# Mutating a minibinder against a bacterial alanine racemase domain-containing protein

Target sequence: MRRMSSTFLDSLDTPAPLVDLDRVERNLQRVATYAREHGLRWRPHTKTHKTAELGAMQVAAGASGVTVATLLEAEVMAAVSDDVLLAYPPVGARKLARLMALPSRVRLTVALDSLEVLEGLARAARDAGRTVGVLVEVDLGMRRVGLRSPDDAVALARSAASTSGVEFRGLTFYAGHIRVPQAELPGVMQAQSEAVATFVDALQSAGLPPEVISGGSTPTLWQSHAVKGLTEIRPGLNVLNDRNAAVIGACDWTECAYSVLATVVSTAVPGQVVIDAGAKALVKEEGLAPGYGVLLDRPEVVVKNLSEEHGLLDVSGTTWRPRIGERVRVVPNHVCVSVPQHPRLHVVRGDVSMATWEVAARGW

Starting binder, 75 residues: MKEKKGEKLLEELEELFRKNGFGSGVPKEVFQIYMEITENSENQEEREKYLEKFFKIKRKYRDKYYKEQKEKRKK

Predicted starting complex, target first:
């Protein structure tokens, strides 16, 4: 903090989320270059930032469309892209109505894993006078959603191809269970490639060749090209990154663009410093390393515990002894859950305010 | 926004892609054009009119780029 001279940062009330725009721009260039070099379409997930402006920056950097997980994200990101994937099975009349109310210029695709969701979607699409694309979601180990049987995937794809209101566009998967260090990725990615090939081969043999094979994640991003036949990747967390991404080498620490500015409020407990960023600012999510985050400028200082409004920093192994009122920046374990705790993001270059952007898709 | 300014922004967008290619070198300029359209449109109808044209141009150059890349990889 010795070089912090900006009255903006000094005047900003805490906790406050900061986005380093220089790092965002470099992160965008890196993924856009990678996707171009490997002939991959990039459809970043916007759940990370839930802001129209960051989505527009991703599209401007070369994204072919965006991926959304909620109807509110779909509504906000429809202003950002004419090509939207809802990577979530929409159930219920109100969700379907919101989806069909998106501007007609938006090419809409939905990921799903059941005939029931397919039929409801198709009926809503017919009633609205539009055609909605379908990606059949398969489970390659995450055990969250998705079909595990190639025969079941073929059956659902055949139904999508023969049902008025929808059209079969291909496969989607999310291997969120893969969170290993980068050096371990090649073998894991080979196994993923073989698993994907099983589903692709079954679809091709059934006369249903998938046009789209959509996958990817930030932990696996830089080895996406090792999955044979992949046409599209969806990593979006990489625009901001977080402690978990850095710990496994999916990004460099200098590529973490998101932090929460906080103020030291107590030093009374020996070996501990308390800041005003608690669980409500950072989220109490266990990470790939101990604690709930680290200080950006002092990564040896771990957030050892969180109360709702208190961040408890472990300083017992350090010589750092801050004063009450000193400012720090916390990198959370998981950016995607920290961002929507805040109504706005403060966008900076160094210590200069560039913008304040609403987290417009926070909520549902 | 005056129609002349809106059409000029779209012409600038197409020139950026023509000169620099899709997904290369100019993301800041493309983003700035998007922001000018959204911030300077007088109403929702005008904003949607220009956004539709903006995305159509982007899609044109995206599709051209990926077609060319597919042809290169066959060689």
């Amino acid at each position: 903090m010795r070089r912090m001279s900006s009255t903006f940062l000094d005047s900003l009330d805490t906790p406050a989320p900061l986005v380093d725009l220089d790092r965002v721009e470099r992160n965008l260039q890196r993924v856009a270059t990678y996707a171009r070099e490997h002939g991959l379409r990039w459809r970043p997930h916007t759940k990370t930032h839930k802001t129209a402006e960051l989505g527009a920056m991703q599209v401007a950097a070369g994204a072919s469309g965006v991926t959304v997980a909620t109807l509110l994200e779909a509504e906000v990101m429809a202003a950002v892209s004419d090509d939207v994937l809802l990577a979530y099975p929409p159930v219920g009349a109100r969700k379907l109505a919101r989806l069909m109310a998106l501007p007609s210029r938006v090419r809409l695709t939905v990921a799903l894993d059941s005939l029931e969701v397919l039929e409801g979607l198709a009926r809503a699409a017919r009633d609205a006078g539009r055609t909605v694309g379908v990606l059949v979601e398969v489970d390659l180990g995450m055990r969250r959603v998705g079909l595990r049987s190639p025969d079941d995937a073929v059956a659902l794809a055949r139904s999508a191809a023969s049902t008025s209101g929808v059209e079969f566009r291909g496969l989607t998967f999310y291997a969120g269970h893969i969170r290993v260090p980068q050096a371990e990725l090649p073998g894991v990615m080979q196994a993923q490639s073989e698993a994907v090939a099983t589903f692709v081969d079954a679809l091709q043999s059934a006369g249903l060749p998938p046009e789209v094979i959509s996958g990817g994640s930030t932990p696996t991003l830089w080895q996406s090209h090792a999955v044979k036949g992949l046409t599209e990747i969806r990593p979006g967390l990489n625009v901001l990154n977080d402690r978990n991404a850095a710990v496994i080498g999916a990004c460099d620490w200098t590529e973490c663009a998101y932090s929460v500015l906080a103020t030291v409020v107590s030093t009374a407990v020996p070996g501990q410093v308390v800041i005003d960023a608690g669980a409500k600012a950072l989220v109490k999510e266990e990470g790939l390393a101990p604690g709930y985050g680290v200080l950006l400028d002092r990564p040896e200082v771990v957030v050892k515990n969180l109360s709702e409004e208190h961040g408890l920093l472990d300083v017992s192994g350090t010589t750092w002894r801050p004063r009450i009122g000193e400012r720090v920046r916390v990198v959370p374990n998981h950016v995607c859950v920290s961002v929507p705790q805040h109504p706005r993001l403060h966008v900076v270059r160094g210590d200069v305010s560039m913008a304040t952007w609403e987290v417009a898709a926070r909520g549902w | 926004m005056k129609e002349k300014k809106g059409e000029k922004l779209l012409e600038e967008l197409e020139e950026l892609f023509r000169k620099n290619g899709f997904g290369s070198g100019v993301p800041k300029e493309v983003f700035q054009i998007y922001m000018e359209i959204t911030e300077n449109s007088e109403n929702q109808e005008e904003r949607e009119k220009y956004l539709e044209k903006f995305f159509k141009i982007k899609r044109k150059y995206r599709d051209k780029y990926y077609k060319e890349q597919k042809e290169k990889r066959k060689k």

The site combines an alanine-rich helical surface of the target (A56, A60, A61, A79, V80) with charged residues such as E53, D82 and R105. The binder meets it mainly through its second and third helices.

Every structure and binding change here is a computational prediction, not an observation. Each variant is compared with the reference, the best design so far.

## Y34H

Does Y34H cost us anything in binding to the target?

Prediction: Yes, binding weakens. Like the binder's tyrosine, histidine packs against target A56 and V80 and hydrogen-bonds to the A79 backbone, but binder M35 loses touch with target E53. A smaller, more polar ring probably covers this nonpolar patch less well.

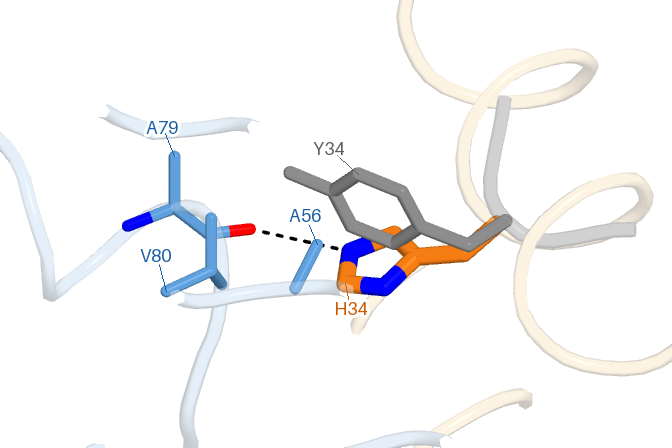
Y34H beside target A56, A79 and V80, with the old side chain gray, the new one orange and target residues blue. Dashes in these pictures mark polar contacts in a single prediction; the text counts only contacts that most of the models share.

## Y50F

Is it true that Y50F would leave binding unaffected?

Prediction: Yes, essentially unaffected. Neither ring makes steady contact with the target, so the hydroxyl seems dispensable. We keep the starting design.

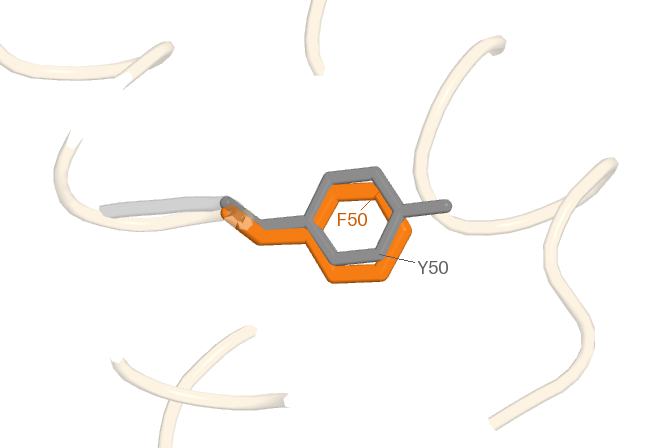
Y50F, with no target residue close enough to draw.

## E48W

Does E48W reduce the binder's affinity?

Prediction: Yes, affinity seems to fall sharply. Binder E48 forms a salt bridge with target R105, and the variant has no reliable bound pose. Tryptophan removes the charge and adds bulk that may be hard to accommodate.

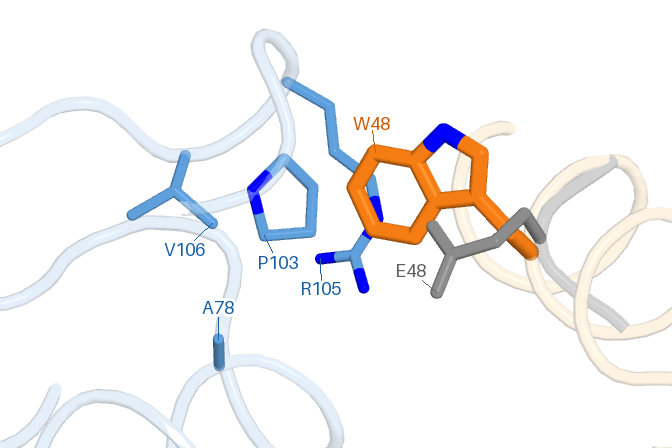
E48W laid onto the reference pose, near target P103 and R105.

## T38V

Is there any binding benefit from T38V?

Prediction: Yes, a benefit. Neither residue steadily touches the target, so contacts do not explain it. Replacing a hydroxyl with a methyl might improve the binder's own packing. T38V enters the reference.

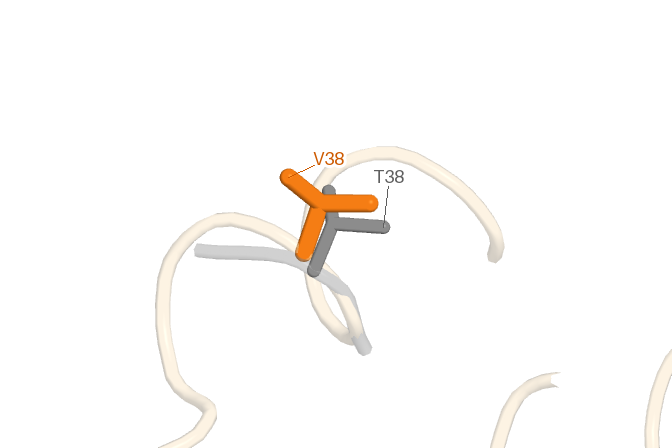
T38V, with no target residue within drawing range.

## Y34I + Y65P

Do we give up any binding with Y34I + Y65P?

Prediction: Yes, binding suffers. Isoleucine keeps the contact with target V80 but loses A56 and the A79 hydrogen bond. Proline gives up tyrosine's packing on target R36 and may distort the third helix. Either mutation could be responsible.

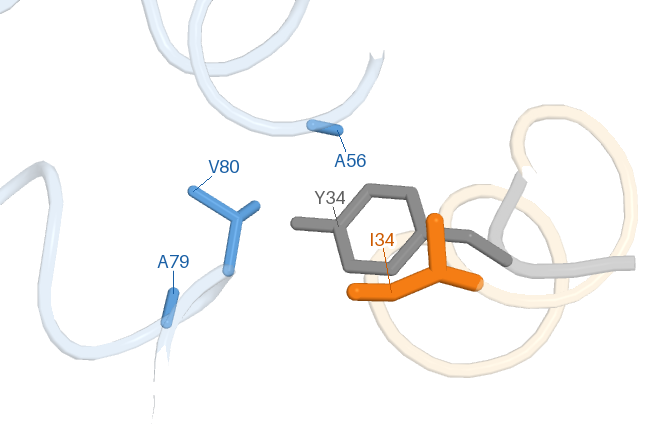
Y34I beside target A56, A79 and V80.

## E48D + Y66W

Would E48D + Y66W leave binding as it is?

Prediction: Yes, about the same. The shorter aspartate loses the bridge to target R105, while tryptophan extends the binder's packing from target R41 to G39 and L40. The effects may cancel, or both may be small. Neither mutation is kept.

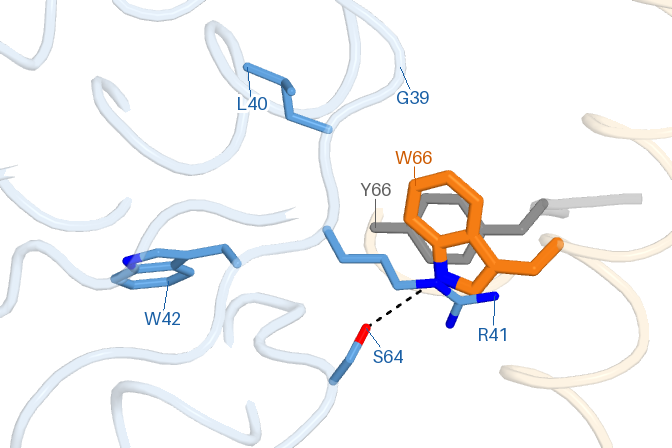
Y66W near target G39, L40 and R41.

## K58W

Does K58W lower affinity for the target?

Prediction: Yes, apparently by a great deal. Binder K58 rests against target V59 and hydrogen-bonds to the A63 backbone. With tryptophan, no dependable pose emerges, perhaps because a large rigid ring cannot fit beside that loop.

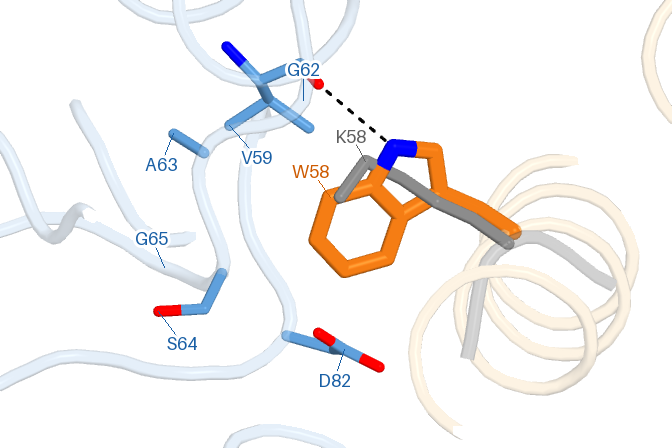
K58W near target V59, A63 and D82.

## Y34W + R73K

Does binding gain anything from Y34W + R73K?

Prediction: Yes, it gains. Tryptophan keeps the contact with target A56 and the A79 hydrogen bond, and trades V80 for A52 and E53. Binder L51 also reaches target A79. Position 73 only grazes the target before and after. The broader ring is a plausible cause, but the mutations arrive together, and both enter the reference.

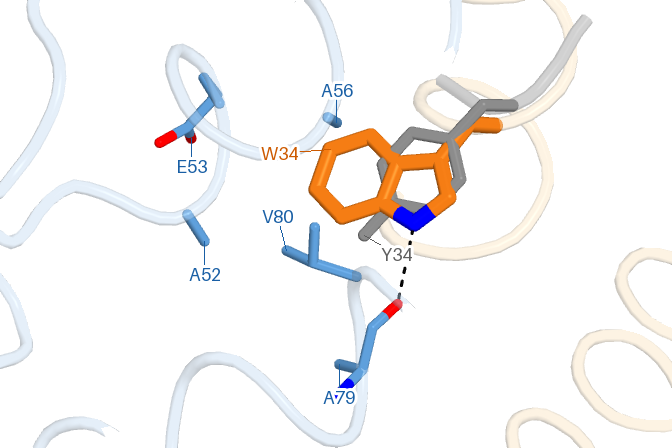
Y34W among target A52, E53, A56, A79 and V80.

## F31H + R59Y

Is there a binding cost to F31H + R59Y?

Prediction: Yes, a heavy one, and no convincing pose remains. In the reference, binder F31 nestles among target E53, A56, M57 and W357, while binder R59 pairs with target D82. This variant makes the ring more polar and removes the pairing charge, and we cannot separate the two effects.

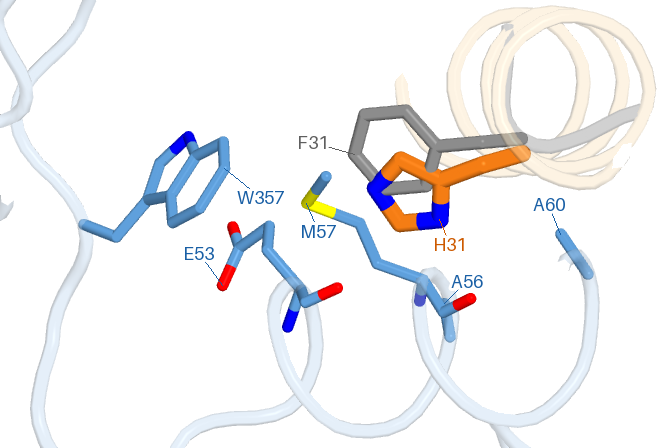
F31H laid onto the reference pose, near target A56, M57 and W357.

## F31Y

Is it true that F31Y would make no difference to binding?

Prediction: No, binding would drop. Tyrosine still meets target E53, A56 and M57 but loses W357, and binder K28 and M35 lose packing contacts too. The added hydroxyl probably suits this largely hydrophobic pocket poorly.

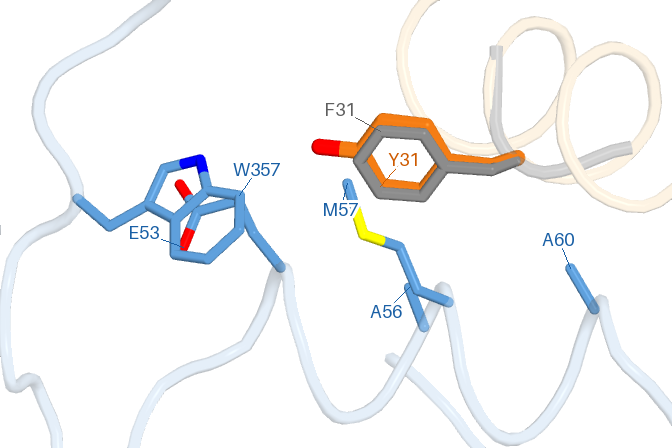
F31Y beside target E53, A56, M57 and W357.

## E39K

Does E39K reduce affinity?

Prediction: Yes, affinity seems to decrease. Neither side chain has a steady partner on the target, so direct contacts offer no explanation. The charge reversal might act within the binder or at longer range.

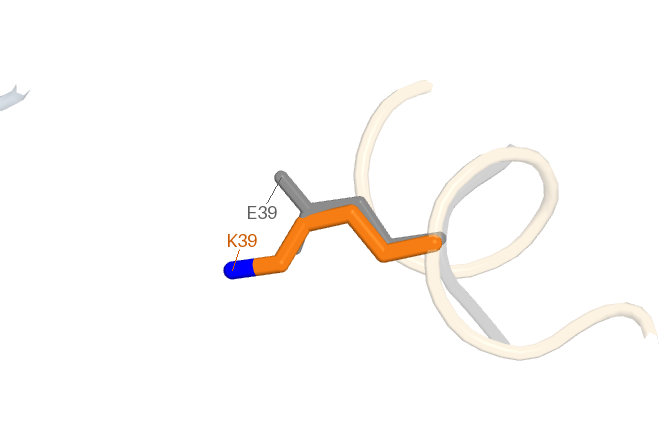
E39K, with no target residue near enough to show.

## W34H

Is any binding benefit expected from W34H?

Prediction: None; it is a severe liability. Histidine keeps target A56 and the A79 hydrogen bond but exchanges A52 and E53 for V80. Binder F31 loses target W357, and binder F55 loses A79. The hydrogen bond alone seems insufficient, and a large ring may help seat its neighbours.

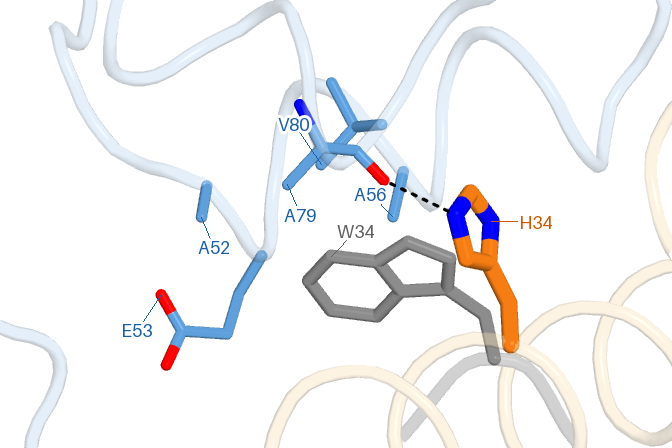
W34H among target A52, E53, A56, A79 and V80.

## F31R

Does F31R cost us any binding?

Prediction: Yes, a great deal, with no trustworthy pose. Although target E53 is nearby, arginine brings a charge to where phenylalanine packs against A56, M57 and W357. Like histidine and tyrosine, it is probably too polar for the pocket.

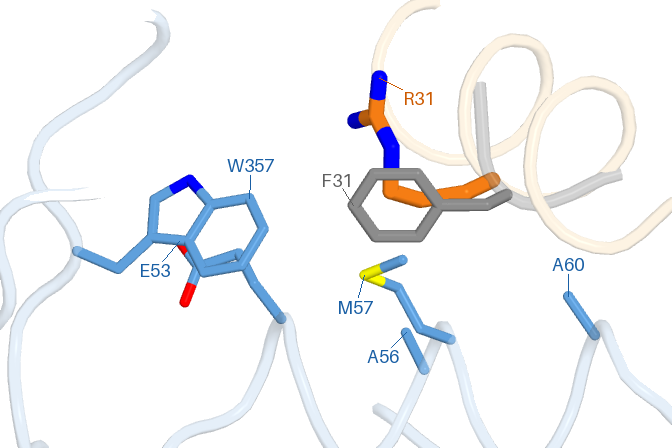
F31R laid onto the reference pose, near target E53, M57 and W357.

## V30A + F55W

Would binding be unaffected by V30A + F55W?

Prediction: No, it would drop steeply, and the pose becomes uncertain. Binder V30 covers target A60, and binder F55 lies across target A79, V80, S81, D82 and R105. Alanine may leave a gap, tryptophan may crowd a close fit, or both.

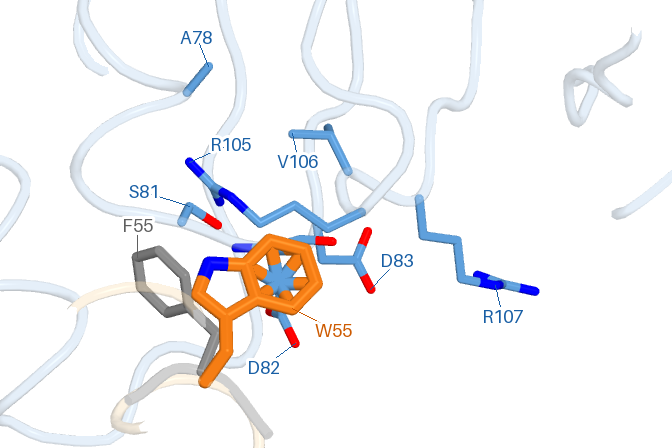
F55W near target S81, D82 and R105.

## P27V

Does P27V weaken affinity?

Prediction: Yes, it seems much weaker. Valine touches target A60 and A61 just as proline does, but binder G23 loses its backbone hydrogen bond to target R36, and binder M35 loses target E53. Proline's rigidity may set the start of the second helix and position the preceding loop.

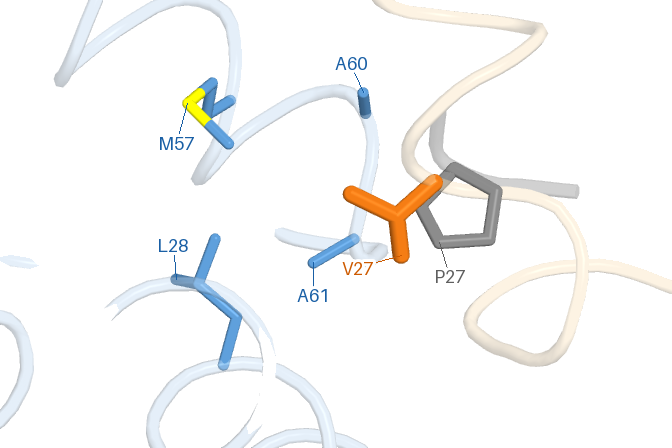
P27V beside target M57, A60 and A61.

## K58E

Is there any binding benefit from K58E?

Prediction: Yes, binding improves. Glutamate loses lysine's contacts with target V59 and A63 and sits near the like-charged D82, which hardly explains a gain. Elsewhere, binder Y66 picks up target S64, and binder R62 no longer lies close to the positive target R41. The benefit may come from these adjustments. K58E enters the reference.

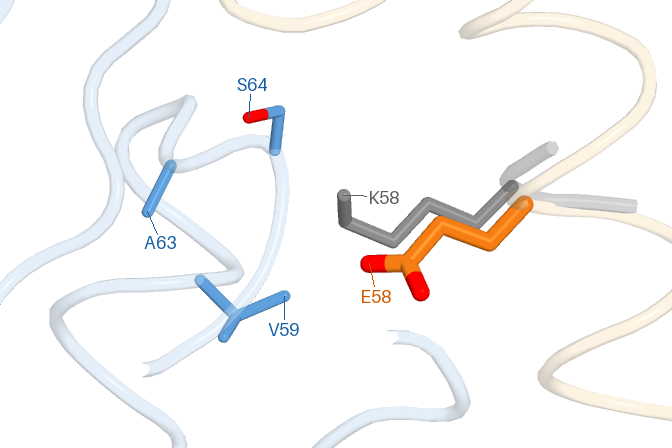
K58E near target V59, A63 and S64.

## W34H + Y66E

Do we lose binding with W34H + Y66E?

Prediction: Yes, binding weakens. Glutamate replaces tyrosine's packing on target R41 and S64 with a salt bridge to R41. Histidine again gives up target A52 and E53, and binder K28 loses its bridge to target E25. The earlier histidine variants make position 34 the likely cause, though the effect of Y66E alone is unknown.

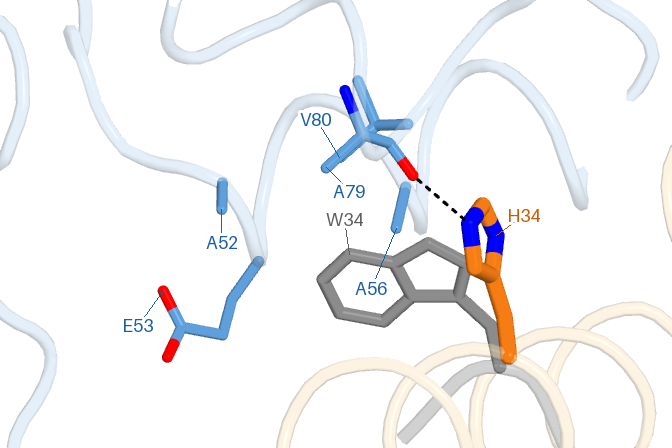
W34H beside target A52, E53, A56, A79 and V80.

## What this target wants

The best design carries Y34W + T38V + K58E + R73K. It is predicted to bind far better than the starting design, and its interface is modelled with confidence.

Final sequence: MKEKKGEKLLEELEELFRKNGFGSGVPKEVFQIWMEIVENSENQEEREKYLEKFFKIERKYRDKYYKEQKEKKKK

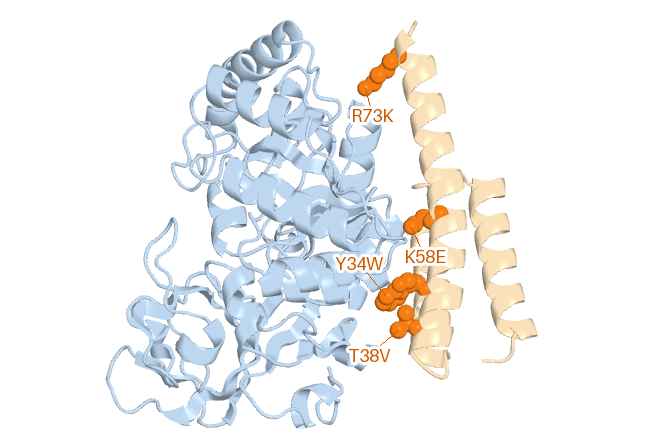
The final complex, with the target pale blue, the binder pale orange and the mutated side chains as orange spheres.

On the binder's second helix, the predictions favor proline at 27, phenylalanine at 31 and a large aromatic at 34, with tryptophan in the best design. Together with V30, these cover the target's alanine-rich surface. Valine is favored at 38, though it makes no steady contact.

On the third helix, binder F55 spans target A79 to D82. Binder E48 pairs with target R105, and binder R59 and R62 with target D82. Positions 55 and 59 are changed only in double mutants, so their individual needs are less certain. Glutamate is favored at 58, for reasons that remain unclear.

The predictions argue against polar side chains at 31, histidine at 34, valine at 27, lysine at 39 and tryptophan at 48 or 58. Here, extra bulk and new salt bridges appear less dependable than a close hydrophobic fit.